# An antibody Fv against a Spo0E-like protein

The target is a Spo0E-like sporulation regulatory protein from Eubacteriales.

Target sequence: MINISLTFDEEMKLYTLIKIELRHCIKEKRSYEKKLKKNEISEEWIKSTEHVMRYLDENIKAYKAIYNKLNKK

Starting Fv, numbered sequentially along each chain: VH: QVQLVQSGAEVKKPGSSVKVSCKASGGTFDDDNLHWVRQAPGQGLEWMGGIILLIEDPDYNQRFKGRVTITADESTSTAYMELSSLRSEDTAVYYCARTNPGYTFKSPLVYWGQGTLVTVSS VL: DIVMTQTPLSLSVTPGQPASISCRSSQSLVNSHGNTYLHWYLQKPGQSPQLLIYFASNRQSGVPDRFSGSGSGTDFTLKISRVEAEDVGVYYCMQTLYTPPTFGQGTKLEIK

The predicted pose of the binder on its target:
């Protein structure tokens, strides 16, 4: 566990940054999901696409946790 | 301009459930947080619960625990509040309200729906 | 739950005269950053509530400068420097620091 003291302005900037990145990750994952469902990703790229989607899942989980903490302070 | 339009008035019998909708327009749906506040006839305002829209994380007033469910559907820009096991004292106007974009769950409620009258009578 | 106590519960004011509404919380509404989570709303007859003052003293966009908020800790005041006919309605204070957020009982403002 790491504890950091932030000013209100710093905290709100972090909040905005996390919100933007979280929304981006969610939308990017949805885009890949749609393309896979429609067979719009060539077979040679399916495996790497699935790898990127797992990476996006890890980021989404972490960003959701941070976003929730910042909303509830 | 952010607008919140709620579903129409409902008359319900005791013991039933009601689900009120709140459709948002004029902004990005998940940019802020959405809350539900009710007002019994001739009385004050009471917070029922809210939801962090981007992560679909609801929080409830313990007074209503087990009877209130708050959900959202990003694809239709619509939030819902369902109140179960209705009693006559649940007769009230139910408002949805949102914080400003870029503000946290604990921020003031800026945008309000028009309210939905729910009448519970036998 | 945090109890929010408003006084007076009813207020009758001659147009052009000032009005003052008090709100007291059962606990301090100041968070670790020094921000005060107390807000003021006006509910005009037949309308939804509208935000007037947020974080104790900040005027919401579009709210006339005759409205001002002050206070810190547990004691708060909404002042209207010159009451107008359009100010009629019920005024509520609200705290959002603690769950559940809670409202005062309301102060009904009428024109004398």
């Amino acid at each position: 566990m790491i504890n950091i003291s932030l000013t209100f302005d710093e905290e709100m900037k972090l909040y905005t940054l996390i919100k933007i990145e979280l929304r981006h990750c969610i939308k990017e994952k949805r885009s890949y999901e749609k393309k896979l469902k429609k067979n719009e990703i060539s077979e040679e790229w399916i495996k790497s696409t699935e790898h990127v989607m797992r990476y996006l899942d890890e980021n989404i989980k972490a960003y959701k946790a941070i976003y929730n903490k910042l909303n509830k302070k | 301009q952010v607008q919140l339009v709620q579903s129409g008035a409902e008359v319900k019998k005791p013991g039933s459930s009601v689900k009120v909708s709140c459709k948002a327009s004029g902004g990005t749906f998940d940019d802020d947080n959405l809350h539900w506040v009710r007002q019994a006839p001739g009385q004050g305002l009471e917070w029922m619960g809210g939801i962090i829209l981007l992560i679909e994380d609801p929080d409830y007033n313990q007074r209503f625990k087990g009877r209130v469910t708050i959900t959202a559907d990003e694809s239709t820009s619509t939030a819902y509040m369902e109140l179960s096991s209705l009693r006559s004292e649940d007769t009230a106007v139910y408002y949805c309200a949102r914080t400003n974009p870029g503000y946290t769950f604990k921020s003031p409620l800026v945008y309000w729906g028009q309210g939905t009258l729910v009448t519970v009578s036998s | 739950d945090i109890v929010m106590t408003q006084t007076p519960l009813s207020l009758s004011v001659t147009p052009g005269q000032p009005a003052s509404i008090s709100c007291r919380s059962s606990q301090s509404l100041v968070n670790s950053h020094g921000n005060t989570y107390l807000h003021w709303y006006l509910q005009k007859p037949g309308q939804s509530p509208q935000l007037l003052i947020y974080f104790a003293s900040n005027r919401q966009s579009g709210v006339p400068d005759r409205f001002s908020g002050s206070g810190s800790g547990t004691d708060f005041t909404l002042k209207i420097s010159r009451v107008e006919a359009e100010d009629v309605g019920v005024y509520y204070c609200m705290q959002t620091l603690y769950t559940p957020p809670t409202f005062g009982q309301g102060t009904k403002l009428e024109i004398k």

All structures and binding effects here are computed predictions, not experimental measurements.

## The heavy-chain loops

Problem 1. Would you keep or drop the heavy L54M/I55D/P101W variant?

Solution. Drop it; predicted binding suffers badly against the parent, the best design so far. Heavy Leu54 lies against target Lys19, Leu22, Arg23 and Tyr67, and heavy Ile55 against target Lys64, Tyr67 and Asn68. Heavy Pro101 makes no lasting contact. The variant cannot be placed reliably, though burying an aspartate here may be costly.

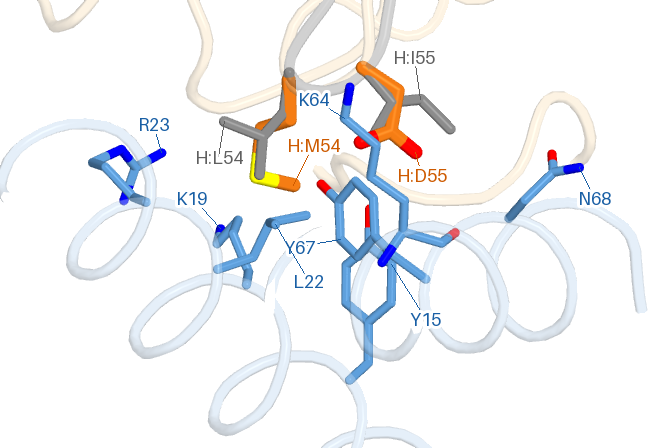
Heavy L54M/I55D laid onto the parent's pose near target Leu22 and Tyr67, with old side chains gray, new ones orange and target residues blue. Throughout, dashed lines are the polar contacts of just the one model drawn; the text goes by what most predictions agree on, which may be fewer bonds.

Problem 2. How does heavy N33E/T104Q affect affinity?

Solution. Predicted affinity decreases. In the parent, heavy Asn33 hydrogen-bonds to target Asn71, while heavy Thr104 rests on target Met12, Tyr15 and Asn71. A longer, charged glutamate may spoil that bond, but the variant's binding geometry is uncertain.

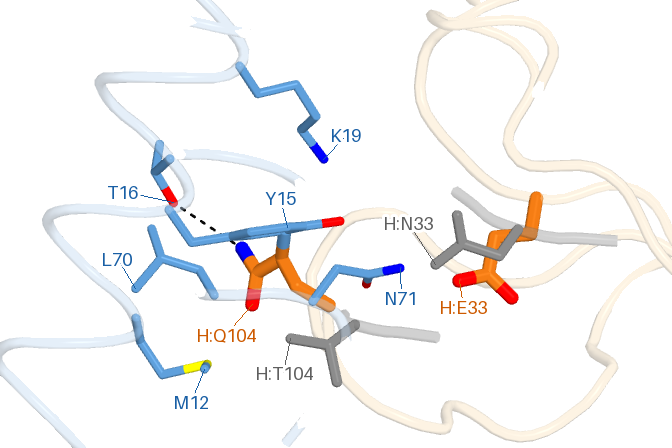
Heavy N33E/T104Q near target Met12, Tyr15 and Asn71.

Problem 3. Should heavy L54V/Y103H go into affinity maturation?

Solution. No; it is predicted to undermine binding severely. Heavy Tyr103 bonds to target Tyr15 through its backbone, which histidine could also do. Suspicion falls on valine, perhaps too short to fill heavy Leu54's place, although no dependable structure confirms this.

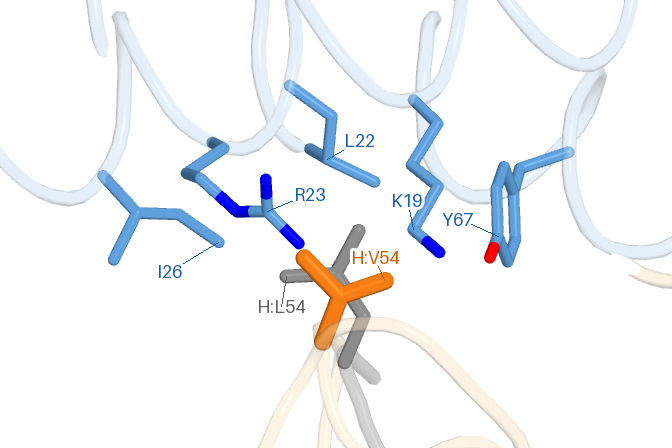
Heavy L54V near target Leu22, Arg23 and Tyr67.

Problem 4. Would you keep or drop heavy L54F/F105M?

Solution. Drop it; modelled binding suffers. The parent's heavy Phe105 holds target Asn71 through packing and a backbone hydrogen bond. Removing that ring, or crowding another into heavy position 54, could disturb the fit; the new contacts are unresolved.

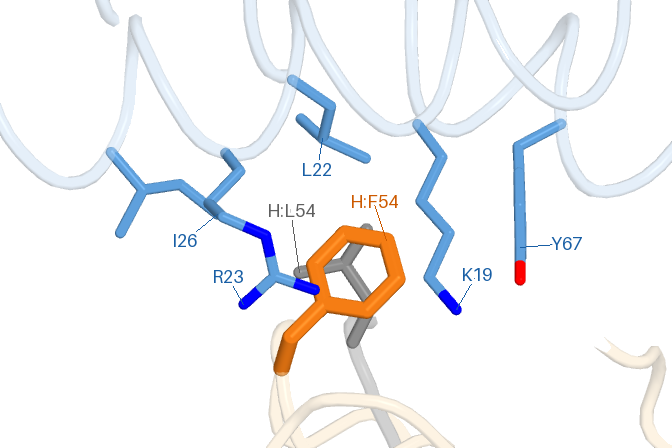
Heavy L54F near target Lys19, Leu22 and Tyr67.

Problem 5. What does heavy F105Q/light N35D do to affinity?

Solution. Computed affinity falls sharply. A flexible amide replaces the ring beside target Asn71, and a charge appears where light Asn35 grazes target Phe8. Either might weaken packing, but the variant has no trustworthy placement to inspect.

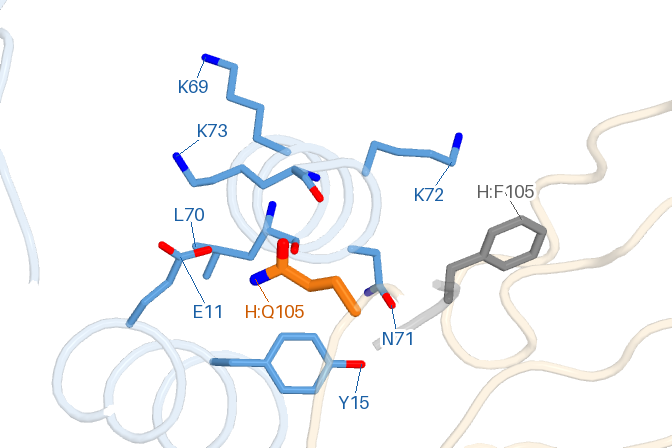
Heavy F105Q laid onto the parent's pose near target Asn71 and Lys72.

Problem 6. Does heavy D32G/Y103E belong in affinity maturation?

Solution. Yes; it is predicted to boost binding, and this variant becomes the parent. Heavy Glu103 keeps the backbone bond to target Tyr15, and heavy position 32 has no stable contact before or after. Heavy Asp31 gains packing against target Lys19 but loses its backbone bond there and its salt bridge to target Arg23. Heavy Ile52 reaches target Asn68. These mixed shifts do not clearly explain the gain.

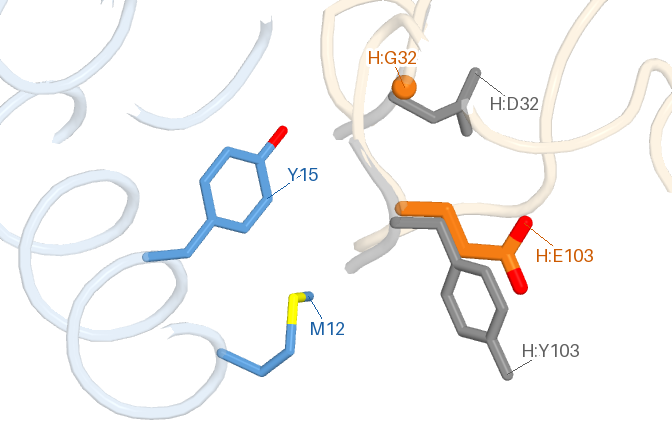
Heavy D32G/Y103E with target Met12 and Tyr15.

## CDR-H3 and the target's C-terminus

Problem 7. Would you keep or drop heavy T104W/K106Q?

Solution. Drop it; predicted binding weakens. Heavy Trp104 reaches target Phe8 but gives up Asn71. Heavy Lys106 lies along target Lys72 and Lys73 and bonds to the Lys72 backbone, whereas glutamine only brushes this segment. Losing that hold plausibly contributes.

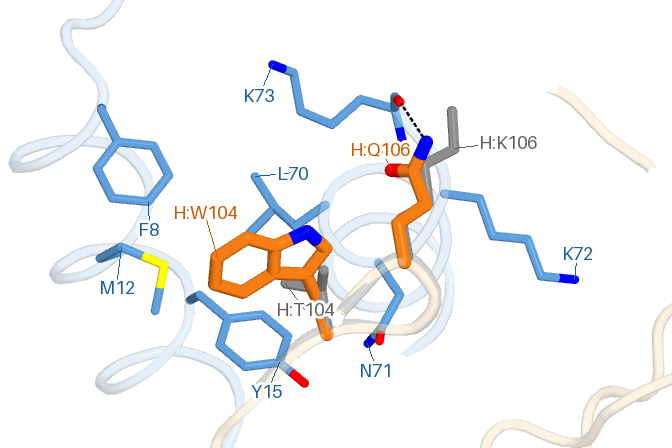
Heavy T104W/K106Q near target Phe8, Tyr15 and Lys72.

Problem 8. How does affinity respond to heavy F105S/K106Q?

Solution. Modelled affinity decreases. Heavy Ser105 retains the backbone bonds to target Asn71 and trades ring packing for additional hydrogen bonds. Heavy Gln106 again lacks the bond to target Lys72. The added polar contacts apparently cannot cover the losses.

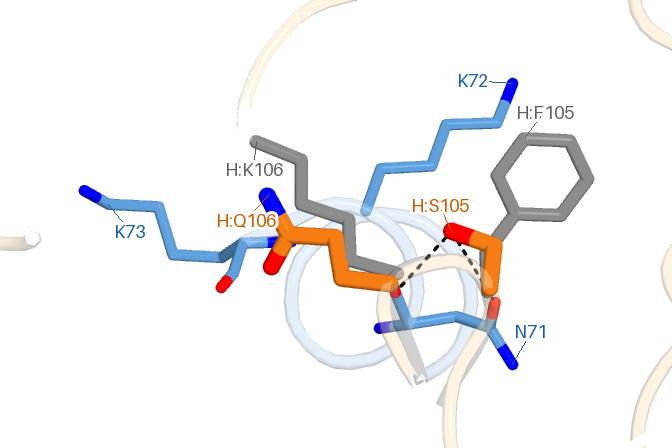
Heavy F105S/K106Q beside target Asn71, Lys72 and Lys73.

## CDR-H2 and the surrounding loops

Problem 9. Should heavy D30A/N33S/L54N enter affinity maturation?

Solution. No; expected binding is far weaker. Alanine cannot make heavy Asp30's salt bridge to target Arg23, serine may fall short of target Asn71, and asparagine brings polarity beside target Leu22 and Tyr67. With no reliable pose, their contributions remain unclear.

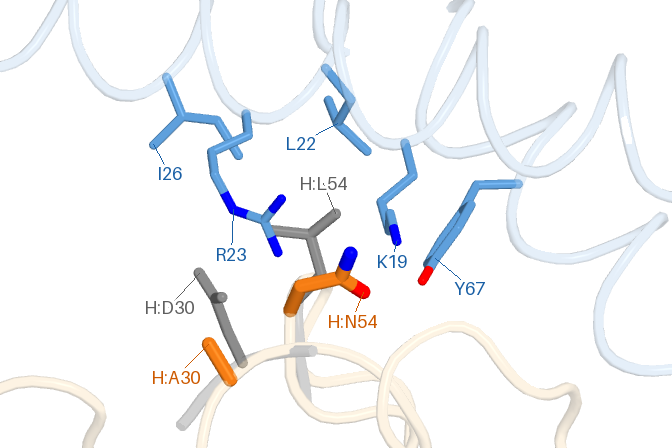
Heavy D30A/L54N laid onto the parent's pose near target Leu22, Arg23 and Tyr67.

Problem 10. Would you keep or drop heavy I55A/D59N/K106G?

Solution. Drop it; computed binding suffers. Heavy Ala55 still touches target Lys64 but loses Tyr67 and Asn68. Heavy Gly106 releases the target's tail, and heavy Phe105 stops packing against target Asn71. New hydrogen bonds, including one from heavy Asn59 to target Lys72, seem insufficient to offset the shortened side chains.

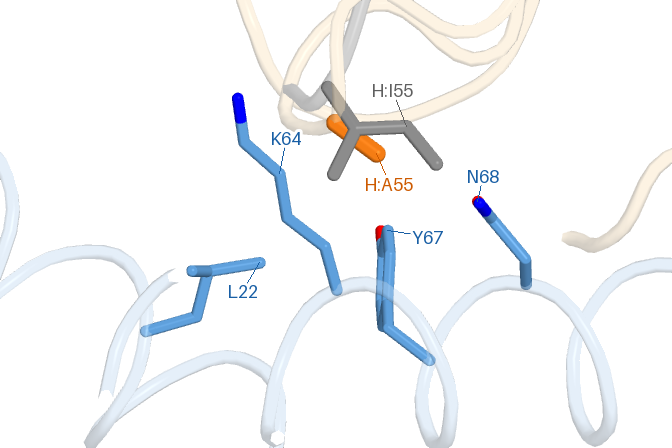
Heavy I55A near target Lys64, Tyr67 and Asn68.

Problem 11. What is the effect of heavy G102I/K106Y on affinity?

Solution. Predicted affinity drops. Heavy Ile102, like the glycine, only skims target Met12, Tyr15 and Lys19. Heavy Tyr106 leans on target Lys72 but loses the bond to its backbone and the contact with target Lys73. This suggests that bulk cannot replace lysine's flexible reach and amino group.

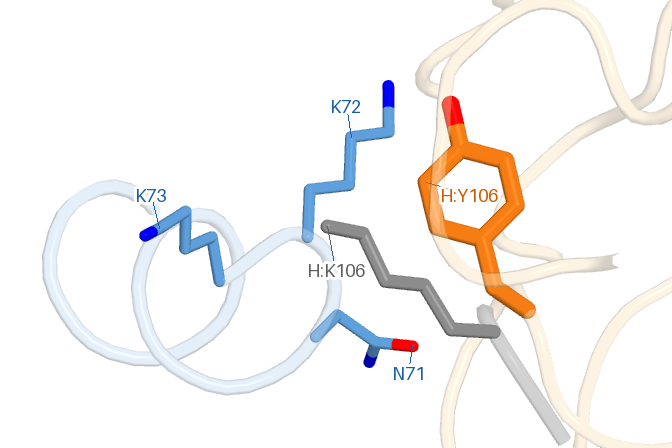
Heavy K106Y beside target Lys72 and Lys73.

Problem 12. Should heavy D57N/E103Q with light N35F go into affinity maturation?

Solution. Optional; predicted binding is about the same, and the parent stays. Heavy Asn57 exchanges a salt bridge with target Lys72 for a hydrogen bond to target Asn68, while heavy Asp59 takes over the bridge, perhaps compensating. Heavy Gln103 preserves the backbone bond to target Tyr15, and light Phe35 settles against target Phe8.

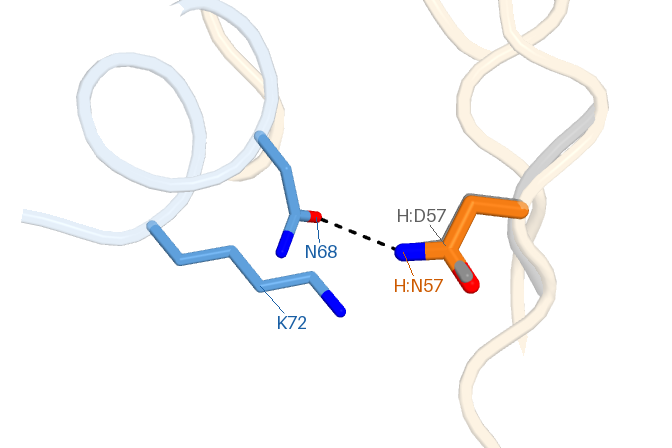
Heavy D57N near target Asn68 and Lys72.

Problem 13. Would you keep or drop heavy G32A/I55T/P101D?

Solution. Keep it; modelled binding improves, making this the parent. Heavy Thr55, branched like isoleucine, preserves packing against target Lys64, Tyr67 and Asn68 and adds a hydrogen bond to the last. Heavy Asp31 regains its bridge to target Arg23, though it and heavy Leu54 lose packing against target Lys19. Threonine is a plausible contributor, but heavy positions 32 and 101, still without lasting contacts, could act through loop shape.

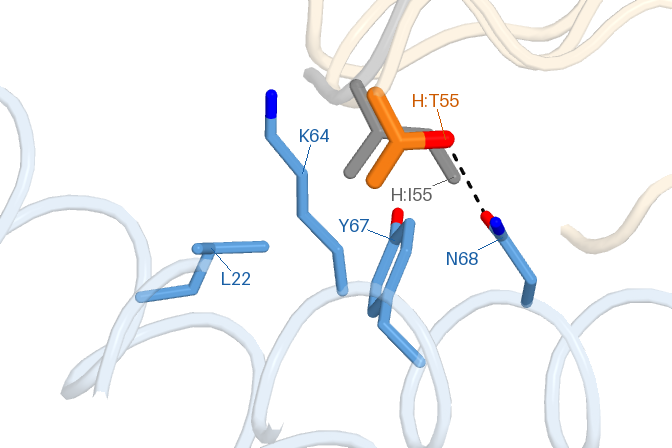
Heavy I55T near target Lys64, Tyr67 and Asn68.

Problem 14. How does heavy D30T/T104Q affect affinity?

Solution. Computed affinity shows no discernible change, so the parent stands. Heavy Thr30 replaces the salt bridge to target Arg23 with hydrogen bonds. Heavy Gln104 keeps target Tyr15 and Asn71, adds Met12 and bonds to the target's Leu70 backbone. This tolerance points toward heavy N33E as the liability in trial 2, although the parents differ.

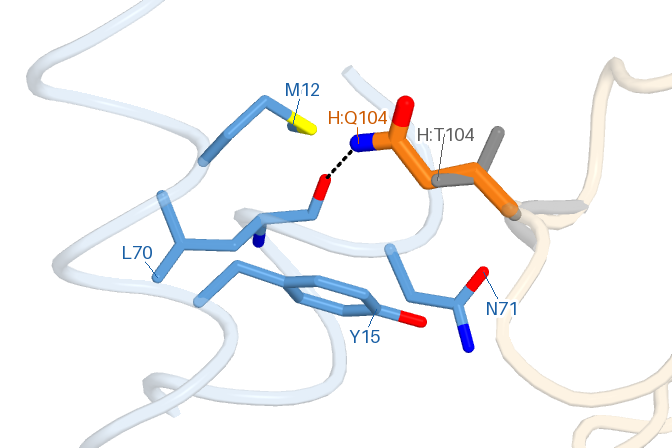
Heavy T104Q near target Met12, Tyr15, Leu70 and Asn71.

## CDR-L1 and CDR-H2

Problem 15. Should heavy E56G/light H33N enter affinity maturation?

Solution. Yes; it is expected to strengthen binding, and both substitutions pass into the parent. Light Asn33 keeps histidine's contacts with target Thr7, Phe8 and Glu11 and adds a backbone-to-backbone bond with Phe8, perhaps because a smaller side chain allows closer approach. Light Asn31 gains a bond to the target's Lys73 backbone. Heavy position 56 has no steady contact in either form, but glycine could help indirectly.

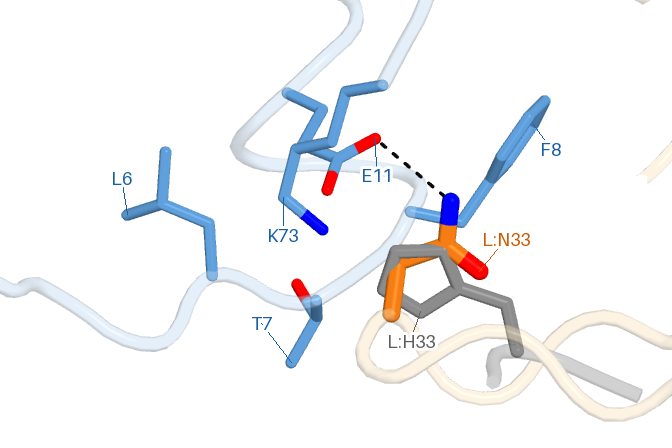
Light H33N near target Thr7, Phe8 and Glu11.

Problem 16. Would you keep or drop heavy L54H/P58S?

Solution. Drop it; predicted binding suffers greatly. Heavy His54 retains target Leu22 and Tyr67 but loses Arg23. Heavy Ser58 gains a backbone bond to target Lys72, while light Asn31 loses a bond to target Lys73. These modest shifts hardly explain so large a fall; a polar ring in a hydrophobic site, or a loop loosened without proline, may contribute.

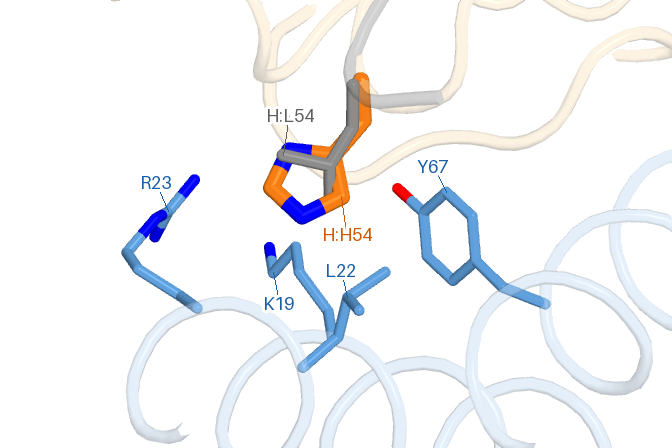
Heavy L54H near target Leu22, Arg23 and Tyr67.

## The whole interface

The best design comes from trial 15 and is predicted to bind far better than the start. It carries heavy D32A/I55T/E56G/P101D/Y103E and light H33N.

Final sequence: VH: QVQLVQSGAEVKKPGSSVKVSCKASGGTFDDANLHWVRQAPGQGLEWMGGIILLTGDPDYNQRFKGRVTITADESTSTAYMELSSLRSEDTAVYYCARTNDGETFKSPLVYWGQGTLVTVSS VL: DIVMTQTPLSLSVTPGQPASISCRSSQSLVNSNGNTYLHWYLQKPGQSPQLLIYFASNRQSGVPDRFSGSGSGTDFTLKISRVEAEDVGVYYCMQTLYTPPTFGQGTKLEIK

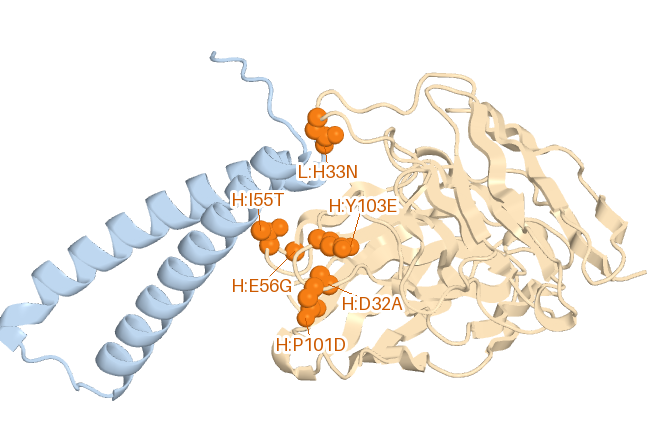
The final complex, with the target pale blue, the binder pale orange and side chains that differ from the start as orange spheres.

The predictions favor leucine at heavy 54, against target Leu22, Arg23 and Tyr67. They also favor heavy Asn33 and Phe105 around target Asn71, and heavy Lys106 along the target's tail. Every variant replacing one of these fares worse, though always with other substitutions present.

The favored design has small polar side chains that both pack and hydrogen-bond: heavy Thr55 at target Asn68, and light Asn33 at target Phe8 and Glu11. Acidic heavy Asp30, Asp31, Asp57 and Glu74 meet the target's basic Lys19, Arg23, Arg30 and Lys72, although neutral hydrogen-bonding residues appear acceptable at heavy 30 and 57. Heavy 103 works through its backbone and accepts glutamate or glutamine, while heavy 104 accepts threonine or glutamine.

The predictions argue against reshaping or adding polarity to heavy 54, placing alanine or aspartate at heavy 55, removing the ring at heavy 105, or giving up the lysine at heavy 106.